The target was a GGDEF domain-containing protein from Neobacillus drentensis.

Target sequence: MKKNEQELFKYASFDMLTGVLNRRSGMEILSRHMGTGAESQEFILCYIDINDLKRTNDLYGHSTGDNLIKTCCETINRHLTSLDVLFRFGGDEFIIVFFEKNRDAGEELVCSIKRDLEAVNKTSQKPFSISASYGFYHYKPGTVVTLEEILEMADQEMYKEKSAHKSMSEAPKLAPEESFI

Starting minibinder sequence: MPRYEVEAESPGDDEDFDLEEVAEEAREELAEEIARIDPDDEVDEYLFGVKVSREKDGEELYRNFLAFVRKVEQ

Co-folded model of the target and the binder:
């Protein structure tokens, strides 16, 4: 009896492609850390969007796009501590939540992730190249802000970087995206 | 004085990760978070994400788990 409930809960809690938390679970964890209760904590939210996923799917098929998503997710996850949270927010969108870190530590971690993605691209035998755009929000307990608002702020920052990537991507002469540091 | 038990849920079965061992590791990792729980809080279940690692054949394996921290009647 409990076994069937646990199997159904697994489908409700995790992203089946990547094995990380799904949107619902990640949002529930995030909302519990906001407000004025004892669970409220300082955190850094990082909103991440994988660049060029549609193009990869169009060029190489959906199984290749799925491999791109998994590879990006694994690369991100390698850099996280045991209590950092990673969840898939949408088809090409991830959210990282860092607890008890300041903004500088979060940015340094994302810089390490970006360098690792570059290394993966250079040594991979895969037909695709992985890059991502990101945006941050720093939550401090007691801040009057909704979950929707912090997601919007991080999304806006992420969109700005994504627009810059798109401009470079439309000039297909150069392979390296090394200017994104 | 309430006590808390930890249960872990995985994204799928994996022979390298025993859920009872994972739950005990999660309890150790979450010790400070559990200590901060207001004992008078009406909420009886708290949800955390925990990444757990294992070493196999000289390589590091890891998985993301969902940890449930539940108040036990005492």
């Amino acid at each position: 009896m409990k076994k069937n409930e646990q199997e159904l809960f697994k489908y409700a809690s995790f992203d089946m492609l990547t094995g990380v938390l799904n949107r619902r679970s990640g949002m529930e964890i995030l909302s519990r850390h906001m407000g004025t209760g004892a669970e409220s904590q300082e955190f850094i939210l990082c909103y991440i969007d994988i660049n060029d996923l549609k193009r990869t799917n169009d060029l190489y098929g959906h199984s290749t796009g799925d491999n791109l998503i998994k590879t990006c997710c694994e690369t991100i996850n390698r850099h996280l501590t045991s209590l950092d949270v990673l969840f898939r927010f949408g088809g090409d969108e991830f959210i990282i939540v860092f607890f008890e870190k300041n903004r500088d530590a979060g940015e340094e971690l994302v810089c390490s992730i970006k360098r690792d993605l570059e290394a993966v691209n250079k040594t991979s035998q895969k037909p695709f190249s992985i890059s991502a755009s990101y945006g941050f929000y720093h939550y401090k307990p007691g801040t009057v802000v909704t979950l929707e608002e912090i997601l919007e702020m991080a999304d806006q920052e992420m969109y700005k970087e994504k627009s810059a990537h798109k401009s470079m991507s439309e000039a297909p002469k150069l392979a390296p995206e090394e200017s994104f540091i | 004085m309430p006590r808390y038990e930890v249960e872990a849920e995985s994204p799928g079965d994996d022979e390298d990760f025993d859920l009872e061992e994972v739950a005990e590791e999660a309890r150790e990792e979450l010790a400070e978070e559990i200590a901060r729980i207001d004992p008078d809080d009406e909420v009886d279940e708290y949800l955390f994400g925990v990444k757990v690692s294992r070493e196999k054949d000289g390589e590091e394996l890891y998985r993301n788990f969902l940890a449930f921290v539940r108040k036990v009647e005492q």

All structures described here were computed, and each gain or loss in binding reflects a model's assessment of the interface rather than a measurement.

The starting design served as the reference for the first variant, Leu47→Phe. Leu47, in the binder's second strand, packed against the target's helical residues Glu28 and Ile29. Predicted affinity fell sharply, and the model could no longer place the binder with confidence. Phenylalanine is also hydrophobic, so the likely trouble was shape: a broad, rigid ring may not fit where a branched leucine did.

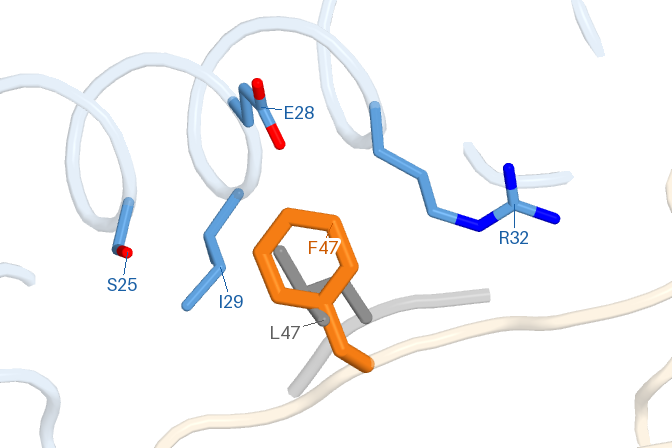
Leu47→Phe beside target Ser25, Glu28, Ile29 and Arg32, with the old side chain in gray, the new one in orange and target residues in blue. Here and below, any dashes link polar atoms that lie close in one sampled model; the description keeps to bonds found in a majority of the models.

Pro11→Gly + Lys51→Tyr altered two separate contact sites. Pro11, in a binder loop, lay against target Phe14 and Gly19. Lys51, in the second strand, hydrogen-bonded to the backbone of target Asn77 and Leu80, and met Ser82 through packing and a backbone-to-backbone hydrogen bond. This variant scored far below the reference, with no reliable binding mode. Glycine gives up proline's rigidity and packing surface, and tyrosine cannot reproduce lysine's flexible, amine-tipped reach, so either change could have been responsible.

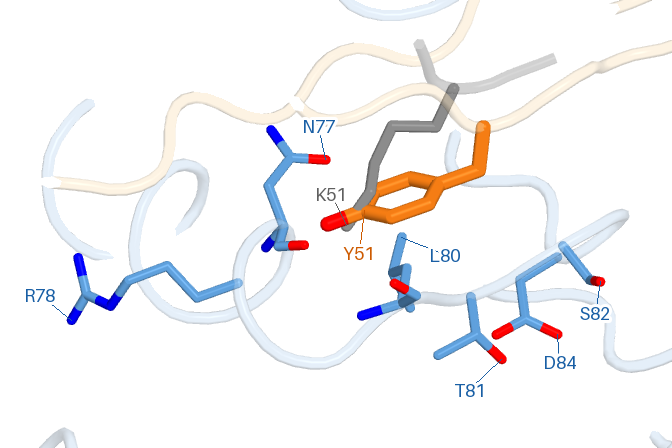
Lys51→Tyr with target Asn77, Arg78, Leu80, Thr81, Ser82 and Asp84.

In Val50→Thr + Tyr62→Phe, the second-strand valine had only grazed target Ser82 and Leu83. Tyr62, in the third strand, had packed on target Asn77 and Arg78 and hydrogen-bonded to the backbone of Glu74. The pair came out behind in the prediction. Phe62 kept the packing but lacked the hydrogen bond, Thr50 brushed only Ser82, and binder Asp13 lost its salt bridge to target Lys10. A polar threonine may have suited the strand less well than valine, but the two changes could not be separated.

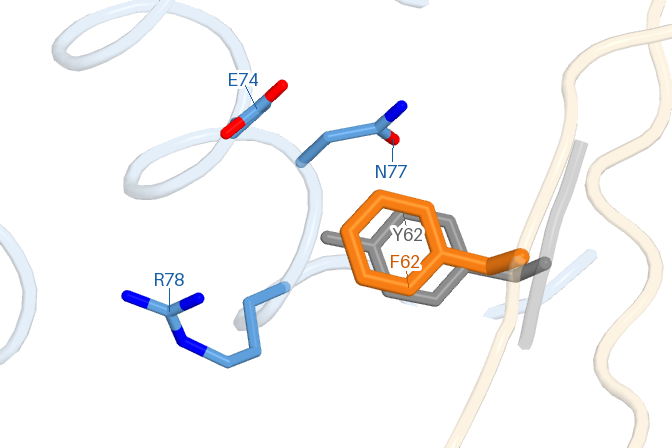
Tyr62→Phe next to target Glu74, Asn77 and Arg78.

Val50→Ile added one carbon to the same binder valine at the margin of target Ser82 and Leu83. The change was predicted to be tolerated, with no clear gain, and the reference stayed as it was. Ile50 packed more fully against Ser82, while binder Glu9 lost its hydrogen bond to the backbone of target Lys10. The position seemed to have room for a slightly larger hydrophobic residue without rewarding it.

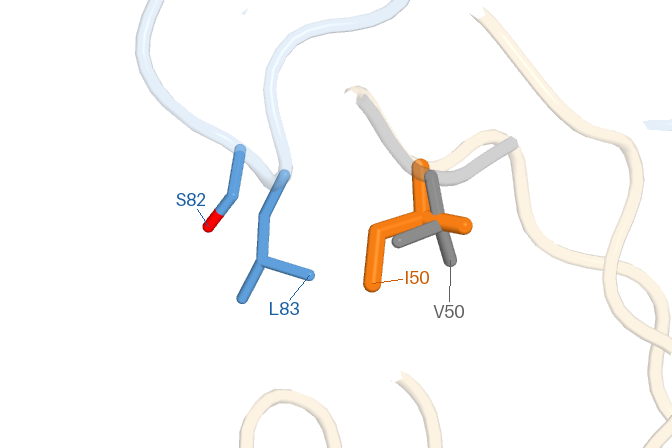
Val50→Ile alongside target Ser82 and Leu83.

Tyr62→Phe + Phe68→Leu combined two changes in the third strand. Tyr62 contacted target Glu74, Asn77 and Arg78, whereas Phe68 had no consistent contact with the target. Predicted affinity was much lower, and the binder's placement became uncertain. Phe68 may have supported the binder's own fold, which a smaller leucine could have loosened, although that change was not tested alone.

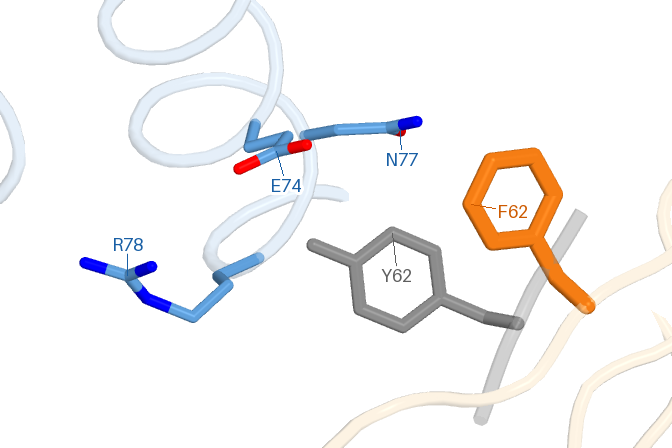
Tyr62→Phe, with the variant superposed on the reference pose, near target Glu74, Asn77 and Arg78.

Glu9→Ala + Phe48→Leu shortened side chains in the first and second strands. Binder Glu9 packed on target Phe9 and Phe14 and hydrogen-bonded to the Lys10 backbone, while Phe48 made only glancing contact with target Ile29 and His33. The combination was predicted to be severely damaging. Ala9 retained only the Phe9 contact, Leu48 still skimmed Ile29 and His33, and binder Leu30 no longer packed on target Leu83. That distant loss suggested a shift in the fold or its seating, which could not be assigned to either change.

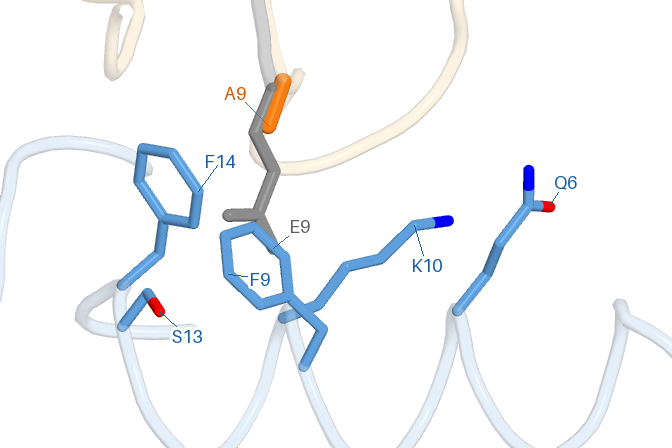
Glu9→Ala among target Gln6, Phe9, Lys10, Ser13 and Phe14.

Ser10→Gly + Tyr62→Phe paired a loop serine, in light contact with target Lys10 and Phe14, with the tyrosine that met Glu74, Asn77 and Arg78. Predicted affinity rose, and this variant became the reference, carrying both changes forward. Gly10 stayed in light contact with the same residues, and Phe62 packed on Asn77 and Arg78 without bonding to Glu74. Binder Glu9 lost both its Lys10 hydrogen bond and its Phe14 packing.

The contacts did not explain the gain, though glycine may have let the loop adopt a more comfortable conformation. Neither change could be credited alone. Still, Phe62 was evidently compatible with a good predicted interface, which cast suspicion on its earlier partners, Val50→Thr and Phe68→Leu.

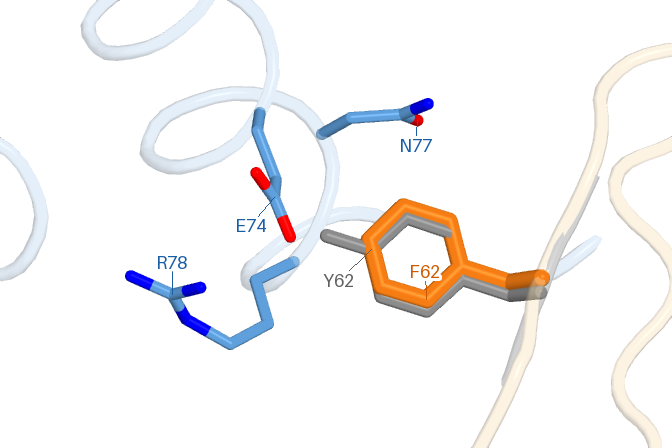
Tyr62→Phe against target Glu74, Asn77 and Arg78.

Glu29→Asp shortened a residue in the binder's helix that both hydrogen-bonded to and packed on target Ser82. The variant scored below the new reference. Asp29 kept the hydrogen bond but lost the packing, and a new backbone hydrogen bond between binder Leu47 and target Glu39 did not compensate. Since the charge was unchanged, glutamate's extra methylene probably mattered, letting it lie against Ser82 as well as bond to it.

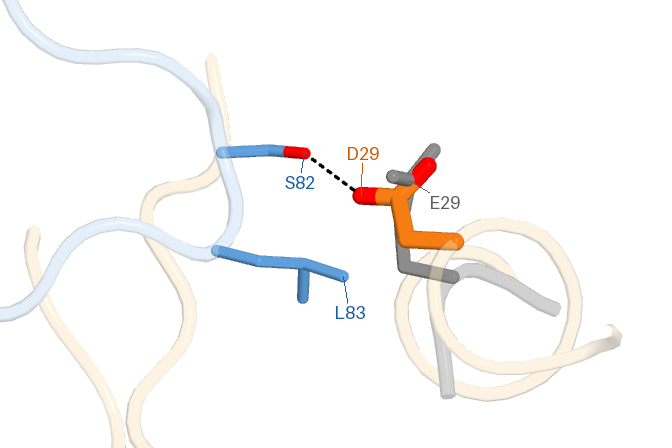
Glu29→Asp with target Ser82 and Leu83.

Phe62→Asp replaced the binder ring resting on target Asn77 and Arg78 with a small acid. Predicted affinity was essentially unchanged, and Phe62 was retained. Asp62 made only faint contact with those two residues and formed no salt bridge with Arg78. General attraction to the arginine might have offset the lost packing, or the position may simply have contributed little.

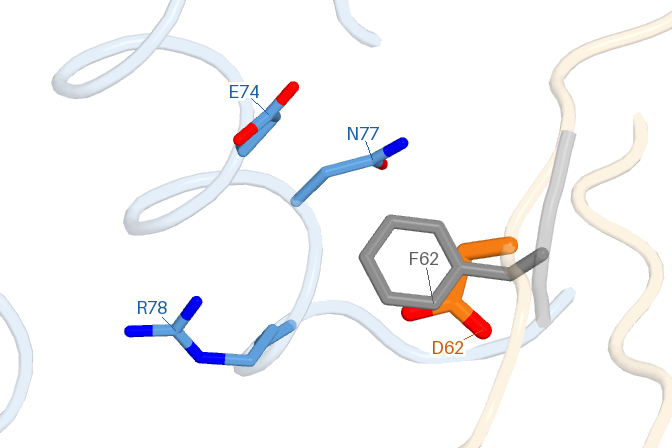
Phe62→Asp near target Glu74, Asn77 and Arg78.

Arg36→Tyr changed a helix residue that had formed a salt bridge with target Glu100 in the starting design but only brushed Gln41 in the reference. The variant came out level in the prediction and was not adopted. Tyr36 made no lasting contact with the target, while binder Glu9 gained packing on Lys10 and binder Lys51 on Leu80. With its salt bridge already gone, the arginine apparently had little to lose.

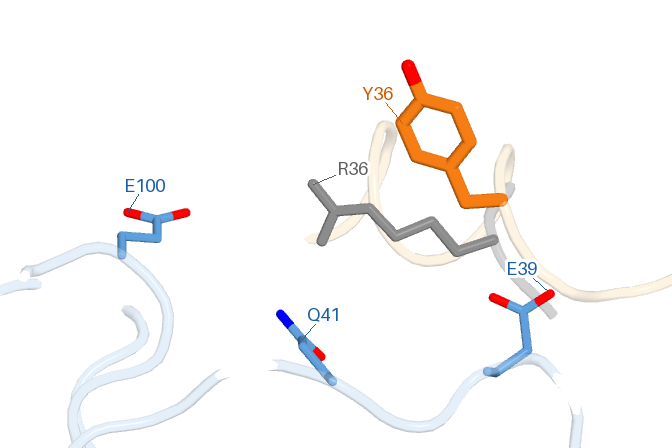
Arg36→Tyr with target Glu39, Gln41 and Glu100.

Glu29→Asp + Leu47→Tyr involved the binder glutamate on target Ser82 and the leucine on target Glu28 and Ile29. Predicted affinity dropped steeply, and no dependable pose emerged. Asp29 alone had been costly but had left the binder docked, so the tyrosine probably added to the harm. Both variants with an aromatic ring at position 47 had thus lost a confident placement, consistent with limited room against this target helix.

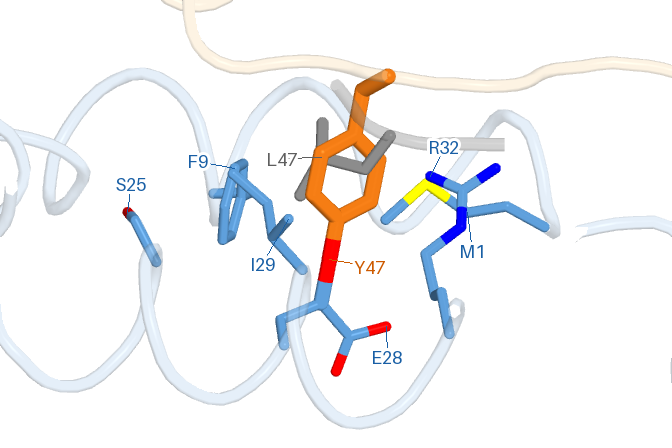
Leu47→Tyr with target Met1, Phe9, Ser25, Glu28, Ile29 and Arg32.

Glu33→Asp shortened an acidic residue in the binder's helix that sat close to the like-charged target Glu100. The variant scored far below the reference. Asp33 was no longer near Glu100 and touched Gln41 and Leu83 only lightly. Those contacts did not account for so large a loss, since separating like charges would ordinarily help. Aspartate is less favorable in helices than glutamate, so it may have unsettled the binder's helix.

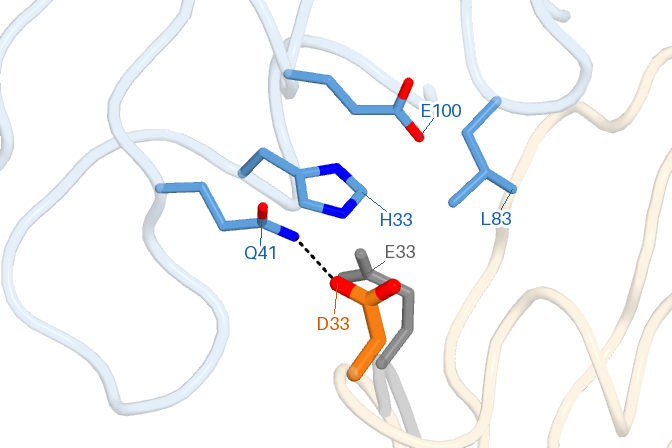
Glu33→Asp among target His33, Gln41, Leu83 and Glu100.

Glu9→Asp made the same shortening in the first strand, where binder Glu9 by then packed only on target Phe9. The change was predicted to be tolerated, and the reference kept its glutamate. Asp9 maintained the Phe9 contact, which presumably did not need the full length of the side chain.

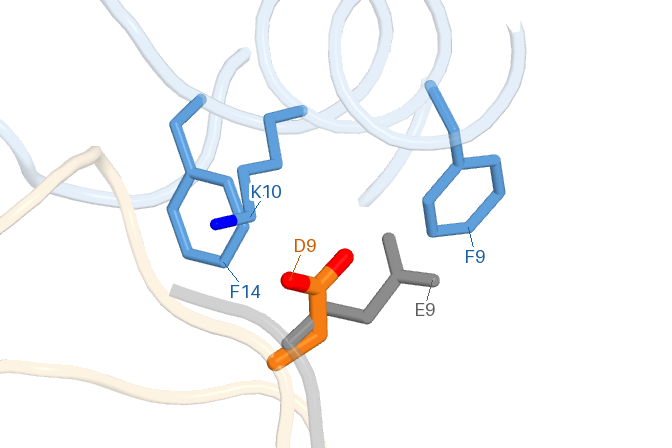
Glu9→Asp beside target Phe9, Lys10 and Phe14.

Glu33→Asp + Leu66→Phe changed the binder acid near target Glu100 together with a third-strand leucine that packed on target Phe14 and Leu21. The pair came out far behind in the prediction, and the model found no convincing docking arrangement. Phenylalanine might have crowded that hydrophobic patch, but Asp33 alone had already caused a large loss, so little could be concluded about position 66.

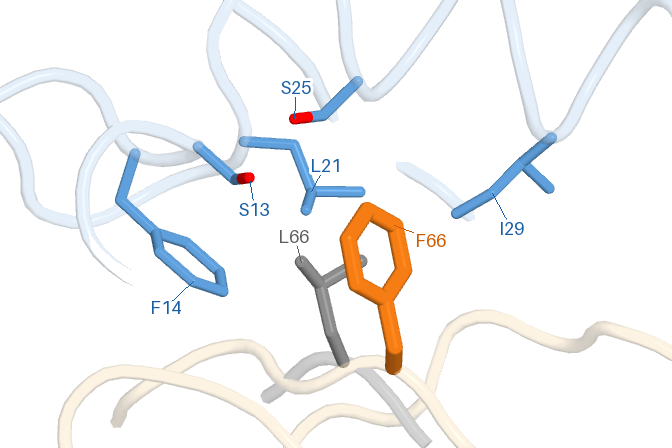
Leu66→Phe with target Ser13, Phe14, Leu21, Ser25 and Ile29.

Gly49→Leu introduced a side chain in the second strand, where the binder's glycine lay in slight contact with target Ile29, Ser82 and Leu83. This was predicted to be highly damaging, and the pose became unreliable. Glycine probably allowed the strand to approach the target closely, leaving no space for leucine. Its sparse contacts had therefore been a poor guide to how freely it could be replaced.

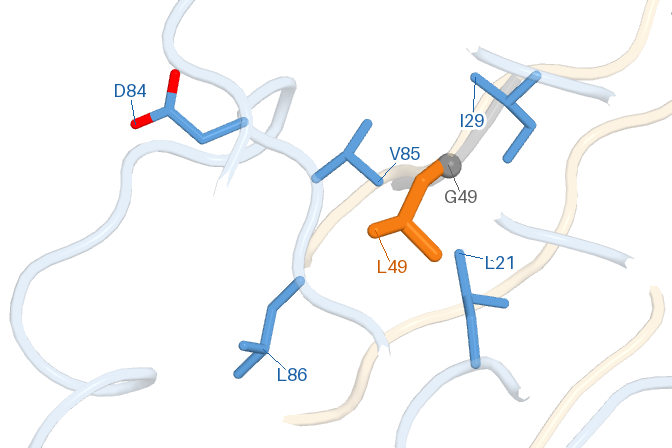
Gly49→Leu, with the variant superposed on the reference pose, near target Leu21, Ile29, Asp84, Val85 and Leu86.

Ile37→Met altered a residue in the loop after the binder's helix that only grazed target Glu39. Predicted affinity was higher, and the change was kept. Met37 itself had no steady contact with the target, but binder Val43 now packed on Glu39, Glu45 formed a salt bridge with target Arg32, and Lys51 packed on Leu80. The benefit seemed indirect: an unbranched, flexible methionine may have let the loop and the following strand settle better against the target.

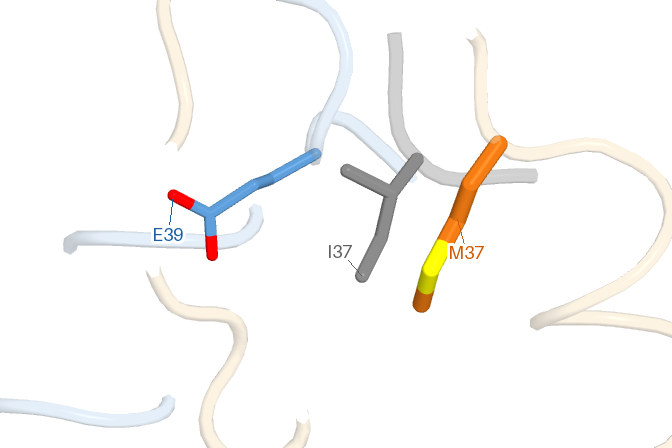
Ile37→Met beside target Glu39.

That variant was the best design overall. It carried Ser10→Gly + Ile37→Met + Tyr62→Phe and scored far above the starting design, with a confidently predicted interface.

Final sequence: MPRYEVEAEGPGDDEDFDLEEVAEEAREELAEEIARMDPDDEVDEYLFGVKVSREKDGEELFRNFLAFVRKVEQ

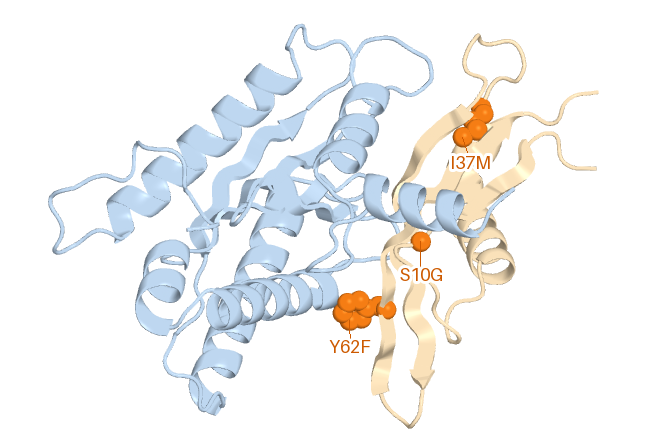
The final complex, with the target in pale blue, the binder in pale orange and the side chains that differ from the start as orange spheres.

For this target, the predictions favored a binder whose second strand fitted closely, with leucine at 47 against target Glu28, Ile29 and Arg32, and glycine at 49. In the binder's helix they favored glutamate at 29, long enough to pack on and bond to target Ser82, and glutamate at 33 despite the nearby Glu100.

Other binder contacts in the final model were not tested in isolation but looked worth preserving. Lys51 bonded to the target backbone at Asn77, Leu80 and Ser82, Asn64 bonded to Asn77, and Glu45 paired with Arg32. Pro11 and Leu66 supplied hydrophobic cover for target Phe14, with Leu66 also reaching Leu21, and Leu30 rested on Leu83.

The predictions also favored methionine at 37 and the combination of Gly10 with Phe62, while allowing some latitude at binder positions 9, 36, 50 and 62. They argued against aromatic rings at 47, bulk at 49 and aspartate at 29 or 33, and more tentatively against shrinking Phe48 or Phe68.